The target is a bacterial monooxygenase: MNNHLFIIARIFPKTEFFAQAKQAILSIVPNTLEEEGCLQFAVHEDGKCLFLYEEWRSQEDLEKHYTMPYIAPIFEAYKEWLKEPVEINKLERLV

The starting binder is a nanobody, numbered sequentially along its chain: QLQLQESGPGLVKPSETLSLTCTVSGGSISTFLKLWSWIRQPPGKGLEWIGHIYALGGTKYNPSLENRVTISVDTSKNQFSLKLSSVTAADTAVYYCARGNILDWPSLVYDYRGQGTLVTVSS

Here is the predicted structure of the unmutated complex.
Amino acid sequence: MNNHLFIIARIFPKTEFFAQAKQAILSIVPNTLEEEGCLQFAVHEDGKCLFLYEEWRSQEDLEKHYTMPYIAPIFEAYKEWLKEPVEINKLERLV
Amino acid sequence: QLQLQESGPGLVKPSETLSLTCTVSGGSISTFLKLWSWIRQPPGKGLEWIGHIYALGGTKYNPSLENRVTISVDTSKNQFSLKLSSVTAADTAVYYCARGNILDWPSLVYDYRGQGTLVTVSS
């Protein structure tokens, strides 16, 4: 069994900030994919929520990702933009 | 190394508000993924999760306590706090602050915990 970390993050922007929240995540995708520990970083939306499916080599690599300078501005903006806190679930891959 | 220290009054009168502060040293309270948690152990009973707060200001509370609980953070002092209103003798317990990780949630797993502080509710 592979020991990689799989997560899904759900982001719930206020309606008036949905486009900005989406653009902010999309803007960091290239930098995120260049991180050595990032194996997958896929962004989906349903018009109300943003869904980030992520695969990391380890929890340490995910924690390092959250310290990157391109992440901090997003988290500051999200204090105003989100209607609910970010939800994060750890997953087990079945297939 | 990261350390957590509880502070606050050890004696609270019934119907008043229990107020505790946890001071975090050796690391930042603003670290993402971490759950800054309050737990308690009443005399002769097991540990009870009270609630937690995490980086984007999200809180979750034990449903049995949620009407009386407020957890907040002061990033400038690297502290988080507990307020439990309308206390009774049933709220007498050793109170701990603790750090968890959202990746373990809803499992109650902590990698750091304070030494605990006894709070007695008595007239």
């Amino acid at each position: 069994m592979n020991n990689h970390l799989f997560i899904i993050a759900r982001i719930f922007p206020k309606t008036e900030f949905f486009a900005q929240a989406k653009q902010a995540i999309l803007s960091i995708v290239p930098n995120t994919l260049e991180e050595e520990g990032c194996l997958q970083f896929a962004v989906h939306e349903d018009g109300k929520c943003l869904f980030l499916y992520e695969e990391w080599r380890s929890q340490e690599d995910l924690e390092k990702h959250y310290t990157m300078p391109y992440i901090a501005p997003i988290f500051e903006a999200y204090k105003e933009w989100l209607k609910e806190p970010v939800e994060i679930n750890k997953l087990e891959r079945l297939v | 190394q990261l350390q957590l220290q509880e502070s606050g009054p050890g004696l609270v009168k019934p119907s008043e508000t229990l107020s505790l502060t946890c001071t975090v040293s050796g690391g930042s309270i603003s670290t993402f993924l971490k759950l800054w948690s309050w737990i308690r152990q009443p005399p002769g009973k097991g540990l009870e999760w009270i609630g937690h707060i995490y980086a984007l200001g999200g809180t979750k509370y034990n449903p049995s306590l949620e009407n009386r609980v407020t957890i907040s953070v002061d990033t400038s002092k690297n502290q988080f706090s507990l307020k439990l209103s309308s206390v009774t003798a049933a709220d007498t317990a050793v109170y701990y602050c603790a750090r968890g990780n959202i990746l373990d949630w809803p499992s109650l797993v902590y990698d750091y915990r304070g030494q605990g502080t006894l709070v007695t509710v008595s007239s």

All structures and outcomes here were computed, so every statement about binding is a prediction and none is a measurement.

Trial 1 changed the binder's K to R at position 34, in CDR1, and G to S at position 58, in CDR2. The predicted effect was negative. K34 had formed a salt bridge with target E63, while G58 only grazed target P85. The variant could not be placed reliably on the target, so there were no new contacts to explain the result, and the starting sequence remained the working design.

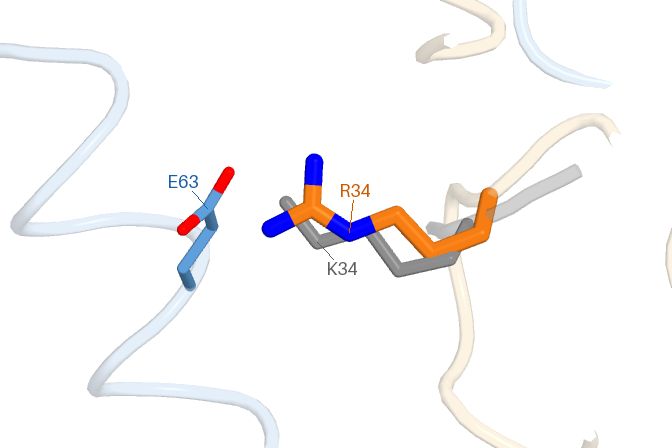
K to R at position 34, with the old side chain in gray, the new one in orange and target E63 in blue. The close-ups each come from a single predicted structure, whose polar contacts are dashed; the discussion ignores those that don't recur across predictions.

Trial 2 combined T to H at position 31 with G to F at position 58, and was favored by the calculation. T31 had made no consistent contact, whereas H31 hydrogen-bonded to the backbone of target E63 and packed against E63 and Y66. F58 lay along target K83, E84 and P85, offering a broad surface that glycine lacks. Binder F32 also gained target I71 and I74, although binder L56 left target V86. Both new rings plausibly filled unused space, and both entered the working design.

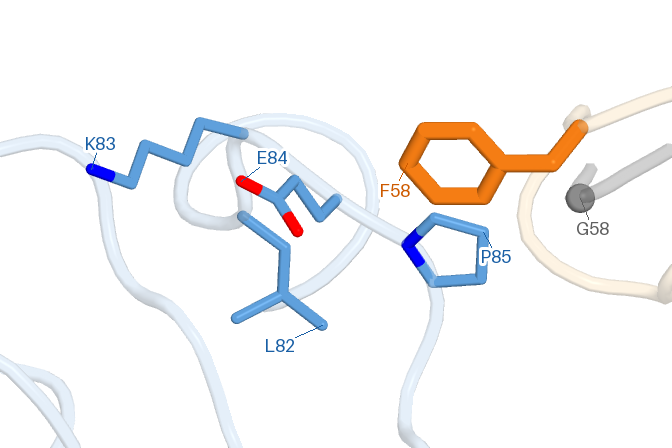
G to F at position 58, beside target L82, K83, E84 and P85.

In trial 3, H to E at position 31 and N to H at position 101, in CDR3, had a negative predicted effect. H101 kept the hydrogen bond that N101 made to target E63 and added one to Q59, but E31 held none of the histidine's contacts. The binder shifted, and its F32 lost target I74 and Y78. A carboxylate may be unwelcome so close to the acidic E63.

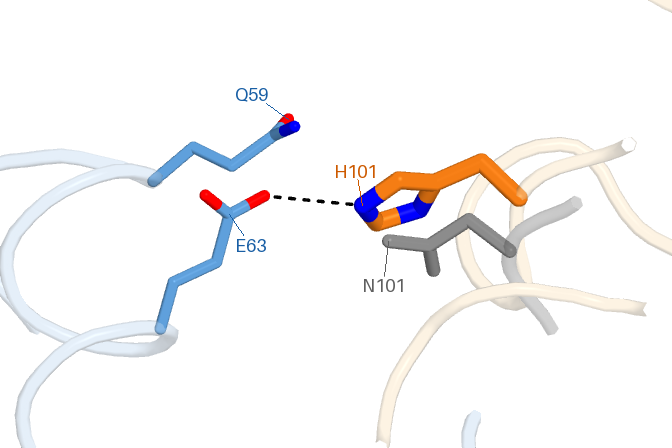
N to H at position 101, with target Q59 and E63.

Trial 4 made two CDR1 substitutions, H to Y at position 31 and F to M at position 32, and the calculation disfavored them. Y31 rested on target T67 without the backbone hydrogen bond. F32 had nestled among target Y66, I71, I74, F75 and Y78, but M32 reached only Y66 and F75. A flexible thioether probably filled this hydrophobic patch less completely than a phenyl ring.

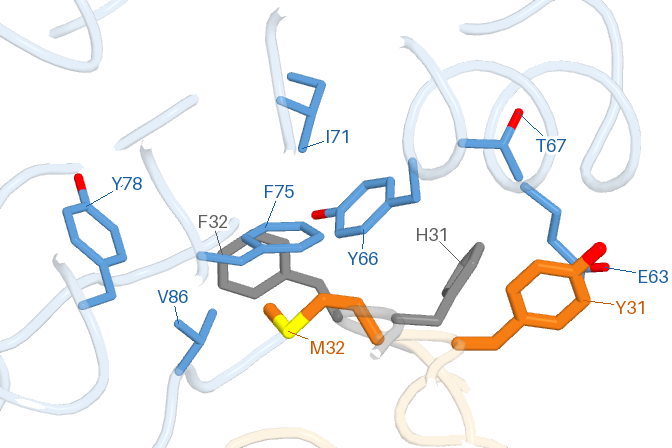
H to Y at position 31 and F to M at position 32, with target residues including Y66, T67 and F75.

Trial 5 introduced F to Y at position 32 and N to Y at position 101. The predicted effect was strongly negative, and no dependable model of the complex emerged. Burying a hydroxyl in the patch occupied by F32 could be costly, as could putting a bulky ring where N101 bonded to target E63, but neither idea could be checked against a structure.

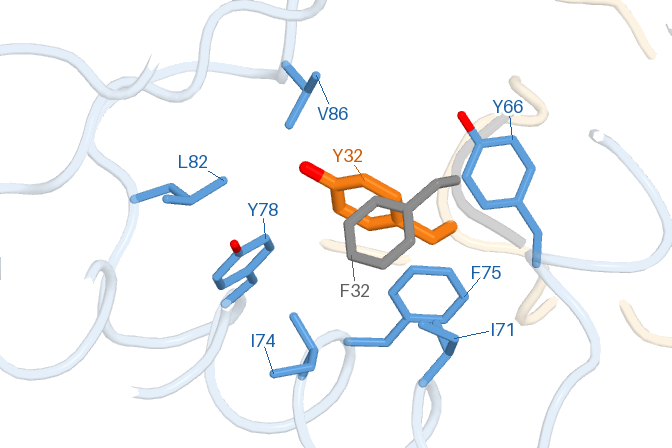
F to Y at position 32, among target Y66, I71, I74, F75 and Y78.

Trial 6, H to W at position 31 with L to W at position 33, was strongly disfavored by the calculation. W31 found no stable partner. L33 had sat against target L62, E63 and Y66, and W33 traded L62 for T67. The binder moved, drawing its F32 away from target I74 and Y78, which suggested that this part of CDR1 could not accommodate both indoles in its previous position.

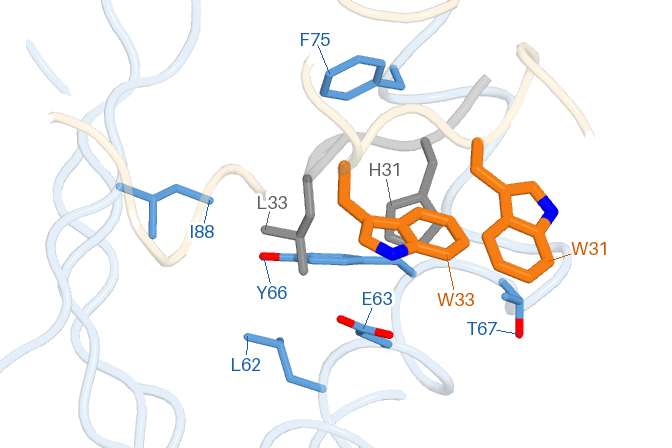
H to W at position 31 and L to W at position 33, near target L62, E63, Y66 and T67.

Trial 7 paired F to Y at position 58 with N to G at position 101, with a large negative predicted effect. F58 had covered the target loop from K83 to P85, and N101 had bonded to target E63. Glycine has no side chain to offer such a bond and may loosen CDR3. However, the variant's placement was too uncertain to interpret, and the added hydroxyl could also have contributed.

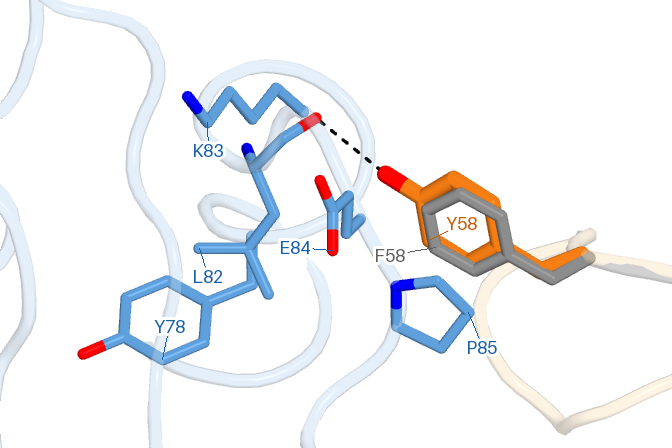
F to Y at position 58, with target Y78 and L82 through P85.

For trial 8, H to R at position 31 and F to M at position 32, the predicted effect was negative. R31 formed a salt bridge with target E63 in place of the histidine's packing and backbone hydrogen bond. M32 again touched only target Y66 and F75, and as in trial 4, binder S30 and A55 lost target F75 while binder L56 lost target Y78. The new charge pair apparently did not make up for the thinner packing.

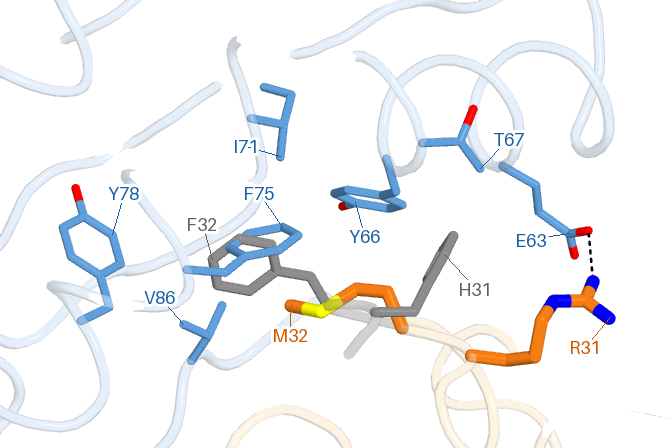
H to R at position 31 and F to M at position 32, with target residues including E63, Y66 and F75.

Trial 9 changed S to K at position 30, in CDR1, and I to L at position 102, in CDR3. The calculation favored the pair. K30 kept the serine's contact with target F75 and was long enough to form a salt bridge with E76. I102 had only brushed target V86 and I88, whereas L102 settled against I88, perhaps because leucine branches farther from the backbone. Their contributions could not be separated, and both joined the working design.

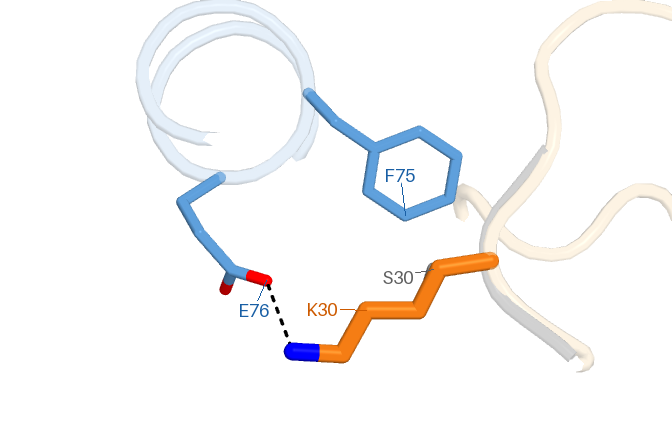
S to K at position 30, beside target F75 and E76.

Trial 10 brought F to M at position 32 and L to V at position 33, and its predicted effect was strongly negative. M32 again fell short of target I71, I74 and Y78, while the shorter V33 kept target Y66 but lost L62 and E63. The unchanged binder H31 also lost its backbone hydrogen bond, hinting that these neighboring CDR1 residues hold one another in place.

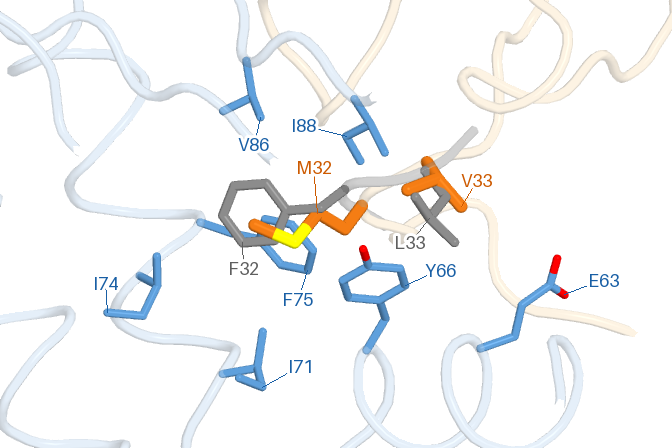
F to M at position 32 and L to V at position 33, near target E63, Y66, I71, I74 and F75.

In trial 11, K to S at position 30 and A to F at position 55, in CDR2, were strongly disfavored by the calculation. S30 lost both the salt bridge to target E76 and the contact with F75. F55 lay against target F75 as alanine had, gaining no new partner for its bulk, and binder F32 lost target I71. The larger ring may have crowded CDR1.

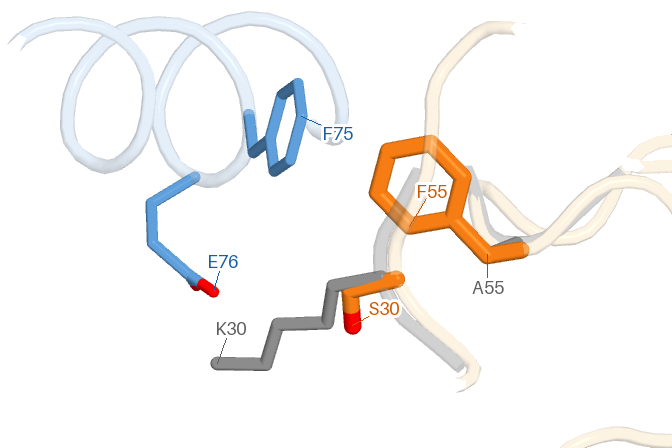
K to S at position 30 and A to F at position 55, with target F75 and E76.

Trial 12 repeated H to E at position 31 and N to H at position 101, now in the working design carrying K30 and L102. The predicted effect was strongly negative. H101 again bonded to target Q59 and E63, and E31 again had no lasting contact. CDR2 gained backbone-mediated hydrogen bonds with target V86 and K79, but binder K30 lost target F75 and E76, and binder F32 lost I71. The gains elsewhere seemed insufficient to offset a poorly seated CDR1.

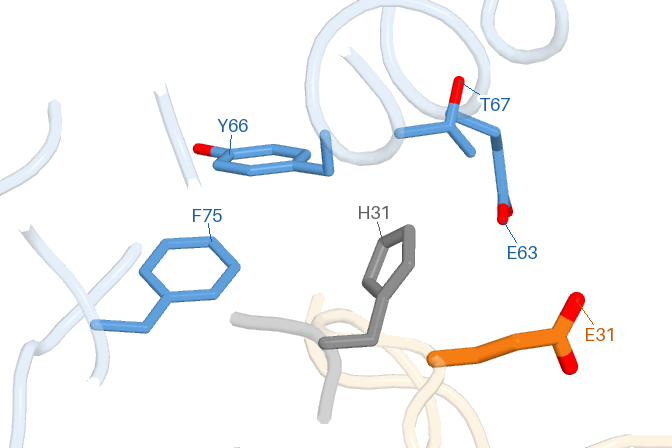
H to E at position 31, near target E63, Y66, T67 and F75.

Trial 13 made F to G at position 32 and L to G at position 103, which the calculation heavily disfavored. F32 had occupied the hydrophobic patch, and L103 had rested on target Q59 and I88. Without those side chains the binder repositioned, leaving G32 only glancing contact with target V86 and I88, and G103 with F75. Losing nonpolar surface from CDR1 and CDR3 together probably left too little to fix its orientation.

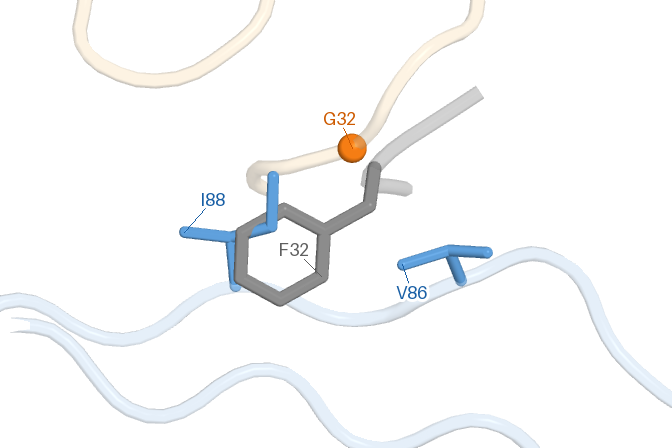
F to G at position 32, with the old binder laid onto the new pose, near target V86 and I88.

Trial 14 joined K to S at position 30 with F to N at position 58, for a large negative predicted effect. S30 still touched target F75 but gave up the E76 salt bridge. F58 had spanned target L82 through P85, whereas N58 reached only P85, and binder Y54 lost its own contact with that proline. A small polar amide looked a poor replacement for a ring along this loop.

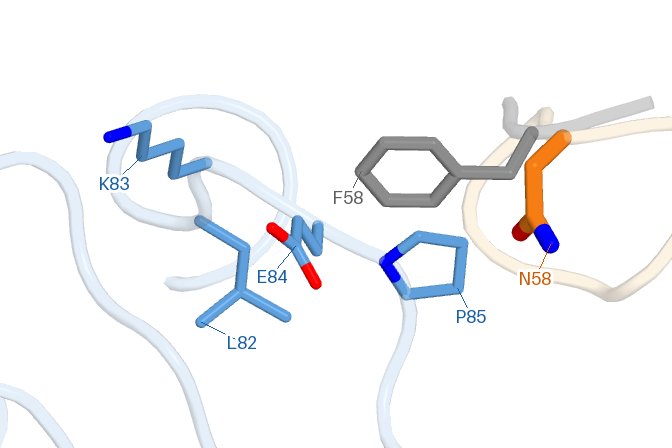
F to N at position 58, beside target L82, K83, E84 and P85.

Trial 15, L to N at position 33 and A to G at position 55, was strongly disfavored by the calculation. L33 had packed against target L62, E63 and Y66, and A55 against target F75. Both substitutions removed nonpolar surface, a plausible cause, although the prediction gave no trustworthy arrangement in which to see the consequences.

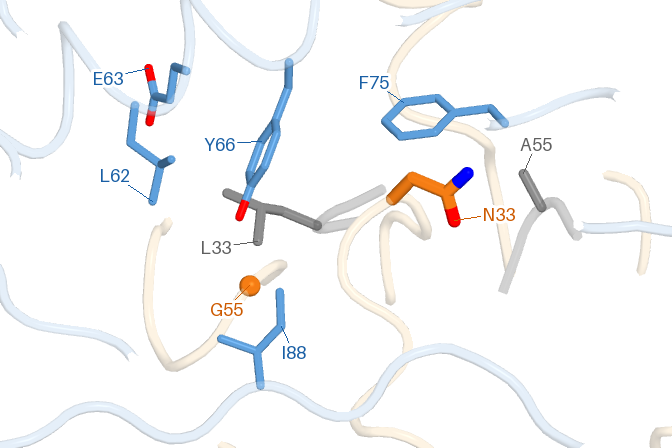
L to N at position 33 and A to G at position 55, with target L62, E63, Y66 and F75.

In trial 16, the substitutions were Y to V at position 54 and A to F at position 55, and the predicted effect was negative. V54 no longer reached target P85 as the tyrosine had, and F55 again contacted only target F75. Binder F32 exchanged target I71 and I74 for V86. Both trials with F55 thus disturbed F32, consistent with limited room at position 55, though neither tested it alone.

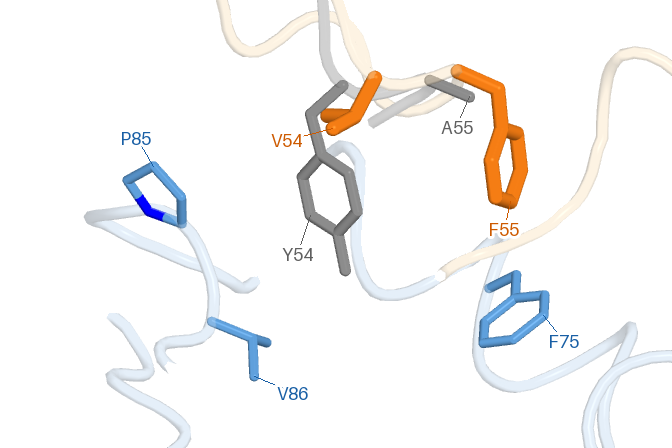
Y to V at position 54 and A to F at position 55, near target F75, P85 and V86.

Trial 17 combined K to S at position 30 with K to R at position 34. The predicted effect was positive, and both substitutions entered the working design. S30 kept target F75 but lost the E76 salt bridge, R34 preserved the bridge to target E63, and binder L103 gained target L62. Arginine's guanidinium may pair with the carboxylate more effectively, but the contacts did not clearly explain the gain. Since S30 and R34 were acceptable here, their partners in trials 1, 11 and 14 became the likelier culprits.

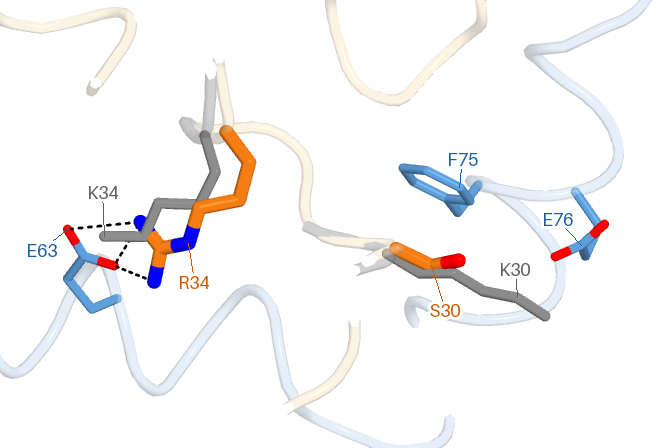
K to S at position 30 and K to R at position 34, with target E63, F75 and E76.

Trial 18 changed S to N at position 30 and F to M at position 58, and the calculation strongly disfavored it. N30 touched target F75 much as serine had, but M58 kept only P85 of the target loop. Binder F32 slipped from target I71 and I74 toward V86, and a new salt bridge between binder D104 and target K90 did not rescue the variant. As with asparagine, the missing ring at position 58 was a likely cause.

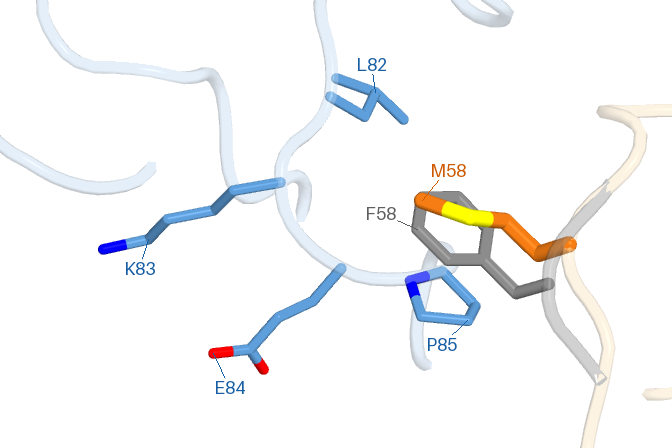
F to M at position 58, beside target L82, K83, E84 and P85.

The best design overall came from trial 17. It had a confidently predicted interface and was strongly favored over the start by the calculation. It carried T to H at position 31, K to R at position 34, G to F at position 58 and I to L at position 102, with position 30 back at serine.

Its sequence is: QLQLQESGPGLVKPSETLSLTCTVSGGSISHFLRLWSWIRQPPGKGLEWIGHIYALGFTKYNPSLENRVTISVDTSKNQFSLKLSSVTAADTAVYYCARGNLLDWPSLVYDYRGQGTLVTVSS

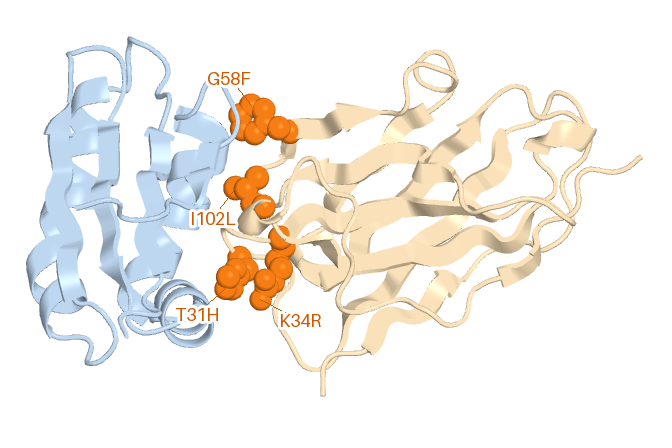
The whole final complex, with the target in pale blue, the binder in pale orange and the side chains that differ from the start as orange spheres.

Against this target, the predictions favored a binder anchored by CDR1. That meant phenylalanine at position 32 in the target's helical patch of Y66, I71, I74, F75 and Y78, and leucine at 33 against target L62 and Y66. Target E63 was the polar focus, met by the binder's histidine at 31, a positive side chain at 34 and asparagine at 101. In CDR2, the preferred arrangement put phenylalanine at 58 and tyrosine at 54 on the target loop around P85, with a small alanine at 55 and leucine at 56 by target F75. In CDR3, leucines at 102 and 103 covered the surface around target I88. A salt bridge from position 30 to target E76 was dispensable.

Because substitutions came in pairs, these preferences remain inferences. The calculation disfavored designs with an acid or a larger side chain at binder position 31, a replacement for either phenylalanine or for L33, a bulky ring at 55, or glycine in place of a contacting side chain. Above all, the predictions favored keeping the aromatic packing intact over adding a hydrogen bond or salt bridge at its expense.